The target is the bacterial transcription negative regulator ChrR, whose residues carry no prefix here: MKNRASHLSLTPDAIADIPESEWQDFRPGVSLYPLHGEPPGRQSSALLRYQPGASVPGHTHLGVEHIFVIQGSQEDENGYYPTGTLLISPIGSSHHVTSVEGCIVLAVWSDGIQVE

The starting antibody Fv has heavy (H:) and light (L:) chains, each numbered sequentially: VH: DVQLQESGPSLVKPSQTLSLTCSVTGDSVSRGAWSWIRKFPGNRLEYMGFVDYKDQTIYNPSLKSRISITRDTSKNQYYLDLNSVTTEDTATYYCANNALLYWGQGTLVTVSA VL: DIVLTQSPATLSVTPGNSVSLSCRASQSIRKVLHWYQQKSHESPRLLIKYANRLLSGIPSRFSGSGSGTDFTLSINSVETEDFGMYFCQQDLTDNKTFGGGTKLEIK

Every structure and binding verdict here comes from computation, with no experimental measurement behind it.

## Candidate 1: Moving an aspartate

What happens if we make H:A99D/L:D94N? Predicted binding is sharply reduced, and the model cannot place the antibody reliably. Neutral Asn cannot keep L:Asp94's salt bridge with Arg27, while H:Ala99, in CDR-H3, becomes charged beside Gly53. Either change could be responsible.

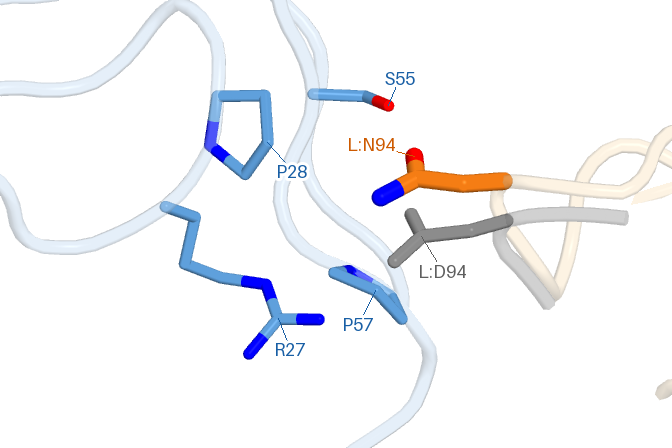
L:D94N laid onto the starting pose near Arg27, with the old side chain gray, the new one orange and target residues blue. Here and below, any dashes link polar atoms that lie close in one sampled model; the text follows the consensus of the predictions, so the two can differ.

## Candidate 2: Close relatives

How do the conservative substitutions H:Y53F/L:D94E fare? Predicted affinity is lower. L:Glu94 keeps the Arg27 salt bridge, but H:Phe53 lacks the hydroxyl for tyrosine's hydrogen bonds to Ser31 and Arg49. That loss may contribute, though light-chain contacts with Glu77 also slip.

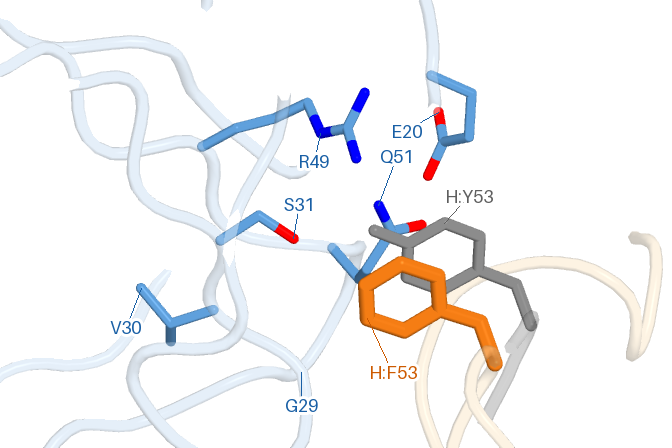
H:Y53F with Ser31, Arg49 and Gln51.

## Candidate 3: The first loop of each chain

What does H:V29I/L:K31R do to the starting design? The modelled interaction gets much stronger, making this the current lead. L:Lys31 only rested against Glu77; arginine, richer in hydrogen-bond donors, also bonds to that residue's backbone and to Asn78. H:Ile29 makes no lasting contact, yet neighboring H:Ala33 gains a backbone hydrogen bond with Pro52, so either substitution may matter.

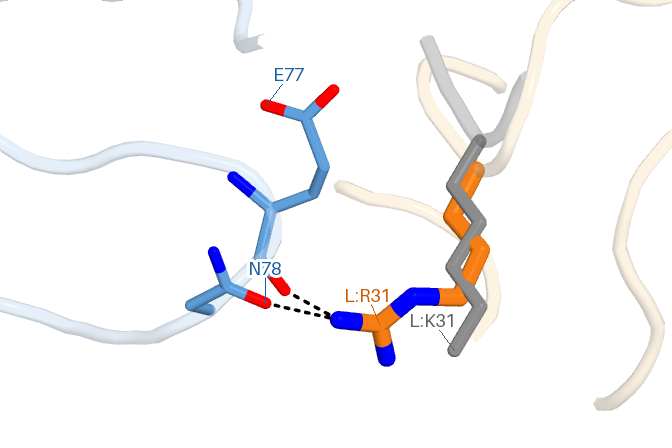
L:K31R beside Glu77 and Asn78.

## Candidate 4: The aspartates of CDR-L3

And if the current lead takes L:D91E/L:D94Y? This is predicted to weaken binding greatly. L:Glu91 preserves the contacts with His96. L:Tyr94 lies against Pro28 and Pro57 but gives up the Arg27 salt bridge, suggesting that ring packing poorly replaces a charge pair here.

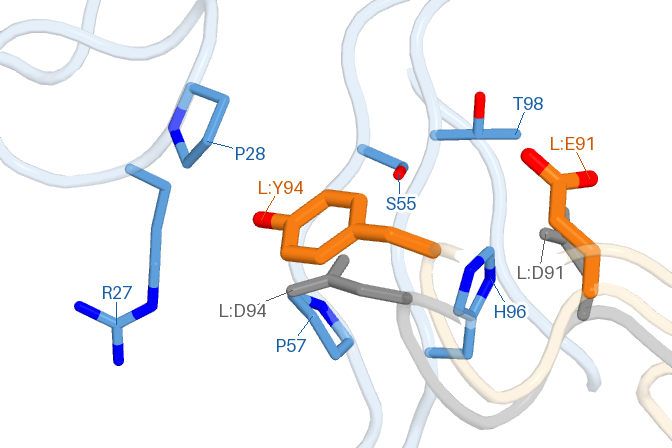
L:D94Y and L:D91E with Arg27, Pro28, Pro57 and His96.

## Candidate 5: Lysine in, lysine out

Where does H:S30A/L:R31K/L:K96W take us? By the model, it is less likely to bind than the current lead. L:Lys31 loses arginine's hydrogen bonds to Glu77 and Asn78, and the H:Ala33 bond to Pro52 disappears. The other substituted positions have little or no target contact, but indirect effects remain possible.

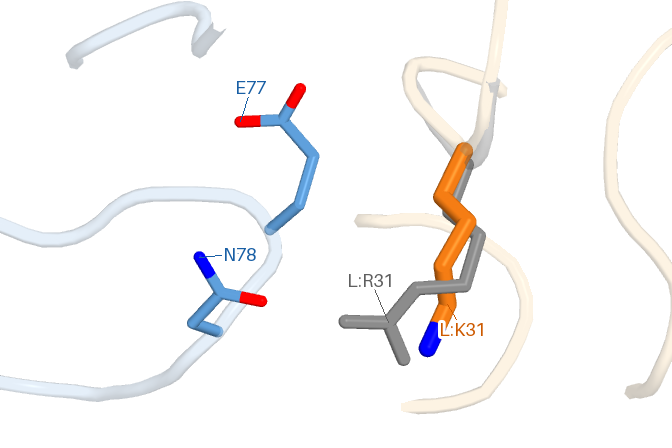
L:R31K next to Glu77 and Asn78.

## Candidate 6: Two asparagines and a histidine

What should we expect from H:Q56H/L:R30N/L:Y50N? Predicted affinity is far lower, with no dependable pose. In the current lead, H:Gln56 bonds to Asp25, L:Arg30 pairs with Glu77 and Glu116, and L:Tyr50 spreads over Glu75 through Glu77, His96 and Thr98. Small, neutral asparagines probably replace neither the charge nor the broad ring.

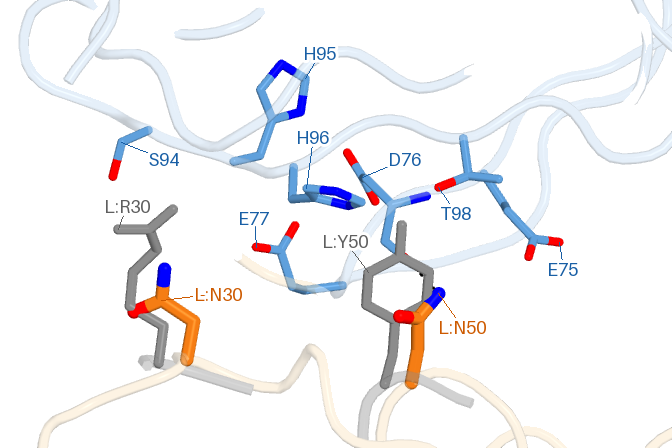
L:Y50N and L:R30N with Glu75, Glu77 and His96.

## Candidate 7: Relocating an arginine

How about H:R31S/H:N98R/L:L92Y? The modelled interaction gets much weaker. H:Ser31 remains peripheral, H:Arg98 keeps asparagine's bond to Gly53 while adding one to Pro28, and L:Tyr92 bonds to Glu116. However, backbone links from L:Leu92 to Gly58, H:Ala33 to Pro52 and H:Asp52 to Gly29 vanish. The bulkier residues may unseat the loops.

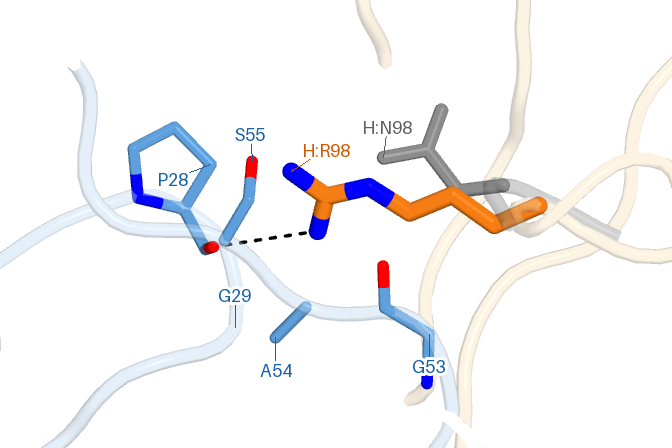
H:N98R among Pro28, Gly53 and Ala54.

## Candidate 8: Small polar side chains

What follows from H:G32N/H:D52S? Predicted binding falls steeply. H:Asn32 touches Pro52 but loses glycine's backbone hydrogen bond to Gln51, and the shorter H:Ser52 loses aspartate's bond to the Gly29 backbone. Both positions may need a precise fit.

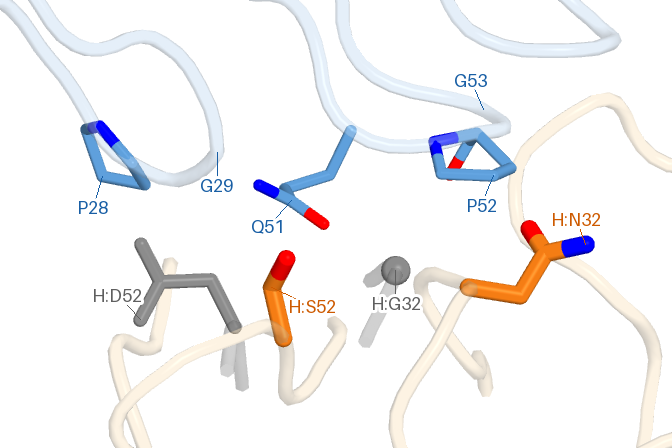
H:G32N and H:D52S near Gly29, Gln51 and Pro52.

## Candidate 9: Larger heavy-chain residues

How does the model judge H:A33Y/H:K54R? The antibody is far less likely to bind, and its placement becomes uncertain. Arginine could in principle keep H:Lys54's salt bridge with Asp25, while tyrosine might crowd the backbone contact between H:Ala33 and Pro52. Without a reliable pose, that remains a guess.

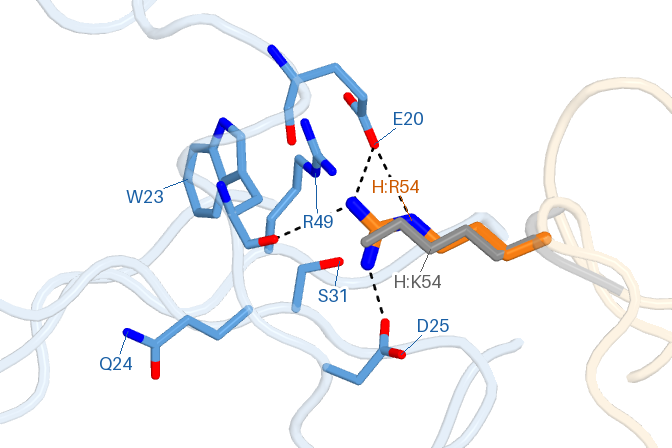
H:K54R with Asp25 and Arg49.

## Candidate 10: Two alanines

What if we try H:A33L/H:A99V? Predicted binding is improved, and this becomes the current lead. H:Leu33 keeps the Pro52 backbone bond and adds packing against Gln51, Gly53 and Ala54. H:Val99 settles against Gly53 and Val100, which alanine only grazed. Branched nonpolar side chains seem to fill spare room on this largely uncharged patch.

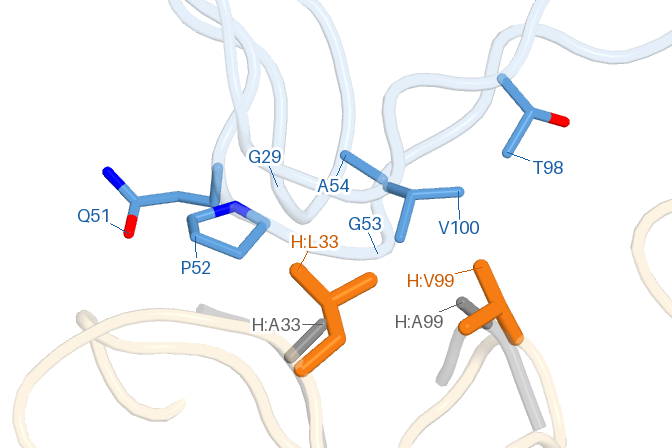
H:A33L and H:A99V with Pro52, Gly53, Ala54 and Val100.

## Candidate 11: Three loops at once

What comes of H:G32M/H:T57Y/L:R53N? Predicted affinity drops a long way. L:Asn53 abandons arginine's Glu75 salt bridge and its bonds to the Asp76 and Glu77 backbones. H:Met32, like asparagine earlier, trades the Gln51 bond for contact with Pro52, while H:Tyr57 stays marginal. Both losses are plausible causes.

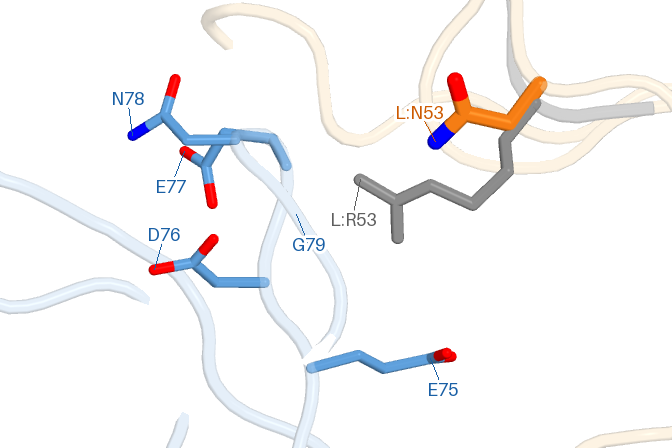
L:R53N facing Glu75, Asp76 and Glu77.

## Candidate 12: Nonpolar replacements

Now what about H:F50W/H:Y53I/L:D94A? The modelled interaction weakens greatly. H:Trp50 still meets Pro28, and H:Ile53 still meets Gln51 but cannot bond to Ser31 or Arg49. L:Ala94 loses Arg27. Every candidate that neutralizes this aspartate has fared badly, although always alongside other substitutions.

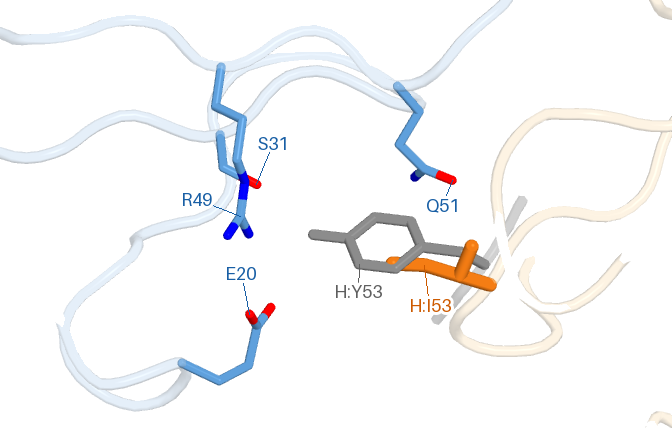
H:Y53I with Ser31, Arg49 and Gln51.

## Candidate 13: A pair of leucines

Which way does L:V32L/L:Y50L move things? Predicted binding is reduced. L:Leu32 adds Glu77 to valine's His96 contact, but L:Leu50 only brushes Glu75 and Asp76 and cannot hydrogen-bond to His96 or Thr98 as tyrosine does. This polar surface appears to suit a ring with a hydroxyl.

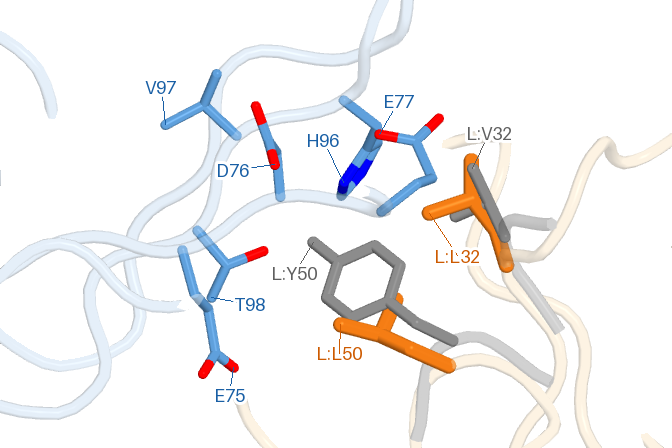
L:Y50L and L:V32L near Glu75, Glu77, His96 and Thr98.

## Candidate 14: Shifting a tyrosine

What is the effect of H:Y53N/H:K54Y/L:D91Q? Predicted affinity is much lower, and no trustworthy pose emerges. H:Tyr54 cannot form lysine's salt bridge with Asp25, and the substitutions also alter the residues facing Ser31, Arg49 and His96. This candidate alone cannot separate the causes.

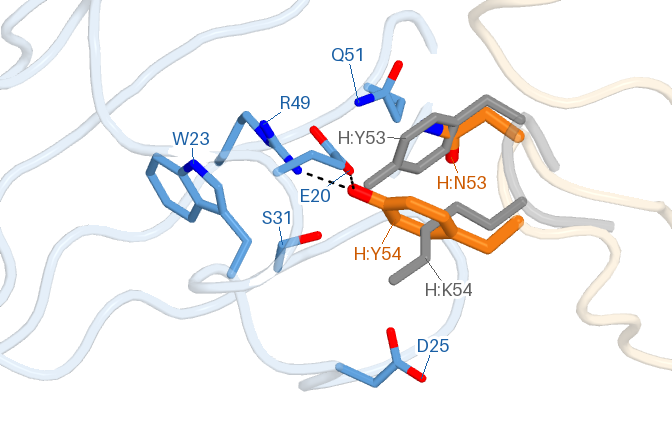
H:K54Y and H:Y53N with Asp25, Ser31 and Arg49.

## Candidate 15: Asparagine with histidine

What if H:Y53N instead comes with L:R31H? Predicted binding is essentially unchanged, so the current lead stays. Hydrogen bonds from H:Tyr53 to Ser31 and Arg49 and from L:Arg31 to Asn78 go, while packing on Gln51 and Glu77 remains. Those bonds look dispensable here, which shifts suspicion in the previous candidate toward H:K54Y or L:D91Q.

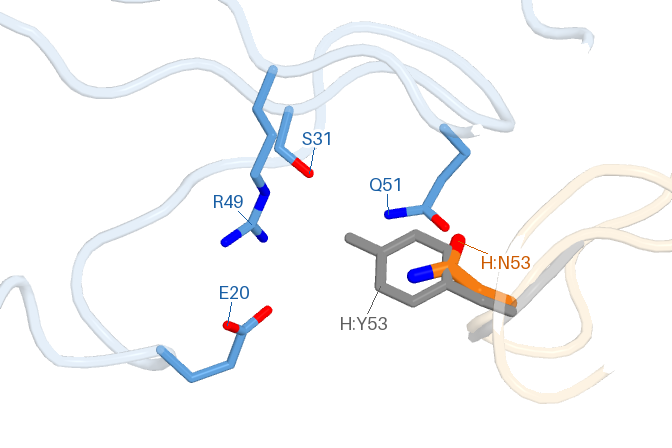
H:Y53N beside Ser31, Arg49 and Gln51.

## Candidate 16: Two glycines and a glutamate

How does H:L33G/L:R53G/L:L92E compare? It is predicted to weaken binding severely. H:Gly33 loses leucine's packing and the Pro52 bond, L:Gly53 has no side chain to reach Glu75, and L:Glu92 loses the Gly58 backbone bond. Three separate footholds go together, so none takes sole blame.

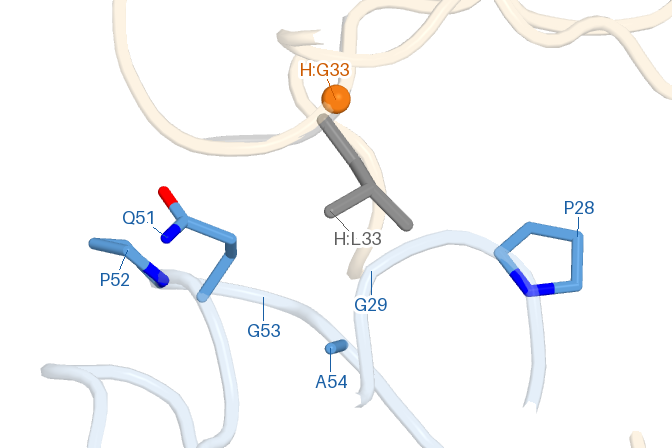
H:L33G with Gln51, Pro52, Gly53 and Ala54.

## Candidate 17: Glycine, lysine and histidine

What do we get from H:Y53G/L:R31K/L:T93H? Predicted affinity is higher, and this becomes the current lead. H:Gly53 gives up tyrosine's contacts but bonds to Gln51 through its backbone, and H:Asp52 now engages Gln51 too, perhaps because the loop can sit closer. L:His93 rests against Glu116, whereas threonine only grazed Pro57. L:Lys31 keeps Glu77 without the Asn78 bond, so arginine is not required there. The credit cannot be divided.

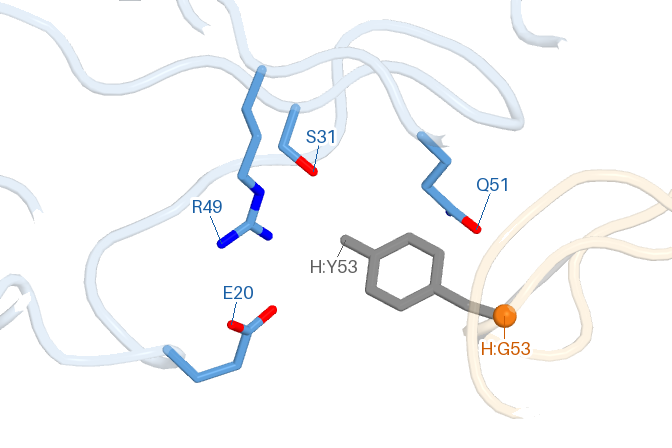
H:Y53G with Ser31, Arg49 and Gln51.

## Candidate 18: Proline and histidine

And what does H:K54P/L:V32H bring? By the model, binding is far less likely, with no settled pose. Proline removes H:Lys54's charge opposite Asp25 and constrains CDR-H2, while histidine may crowd Glu77 and His96, where L:Val32 fits.

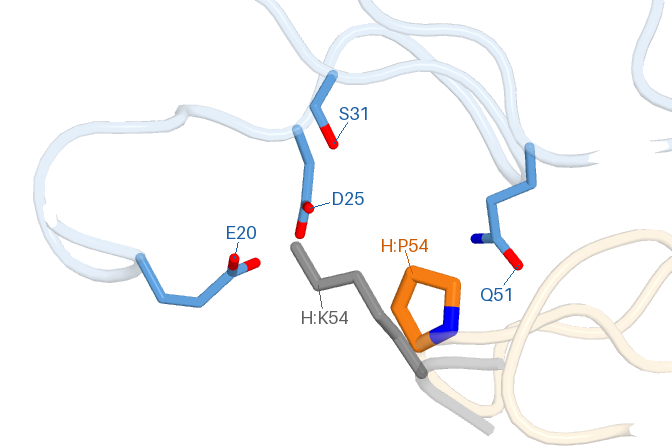
H:K54P laid onto the current lead's pose near Asp25.

## What ChrR asks of a binder

The best design overall is candidate 17, with a confidently modelled interface and much stronger predicted binding than the start. It carries H:V29I/H:A33L/H:Y53G/H:A99V/L:T93H, with L:Lys31 restored.

Its sequence is: VH: DVQLQESGPSLVKPSQTLSLTCSVTGDSISRGLWSWIRKFPGNRLEYMGFVDGKDQTIYNPSLKSRISITRDTSKNQYYLDLNSVTTEDTATYYCANNVLLYWGQGTLVTVSA VL: DIVLTQSPATLSVTPGNSVSLSCRASQSIRKVLHWYQQKSHESPRLLIKYANRLLSGIPSRFSGSGSGTDFTLSINSVETEDFGMYFCQQDLHDNKTFGGGTKLEIK

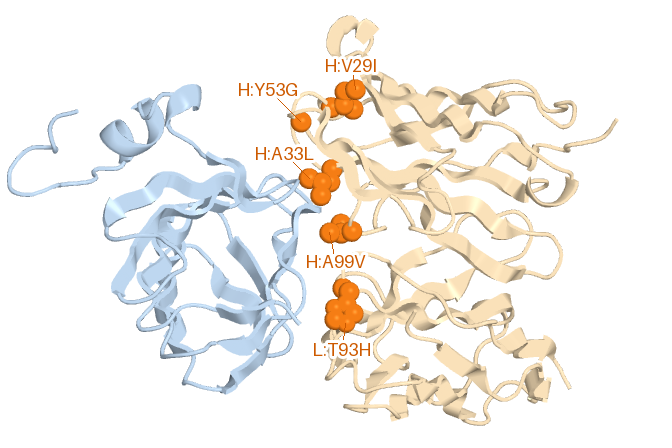
The final complex, with ChrR pale blue, the binder pale orange and side chains that differ from the start as orange spheres.

Since substitutions always come in groups, the preferences at single positions are inferences. The predictions favor complementary charges: L:Arg30, L:Lys49 and L:Arg53 against Glu75, Glu77 and Glu116, H:Lys54 against Asp25, and L:Asp94 against Arg27. They also favor L:Tyr50, whose ring and hydrogen bonds span the surface from Glu75 to His96 and Thr98.

Around Gln51 through Ala54 and Val100, they favor moderately sized nonpolar side chains at H:Leu33 and H:Val99, with H:Gly32, H:Asp52 and H:Gly53 hydrogen-bonding to Gln51. H:Phe50 and H:Ile58 cover Pro28 throughout the successive leads, while L:Lys31 seems replaceable by other residues that reach Glu77.

The changes to avoid, by these predictions, are neutralizing the salt bridges, shrinking L:Tyr50, enlarging H:Gly32, and introducing charge or great bulk near the target's Gly53. Added side-chain contacts appear to be a poor trade when they cost the backbone hydrogen bonds to Gly29, Pro52 and Gly58.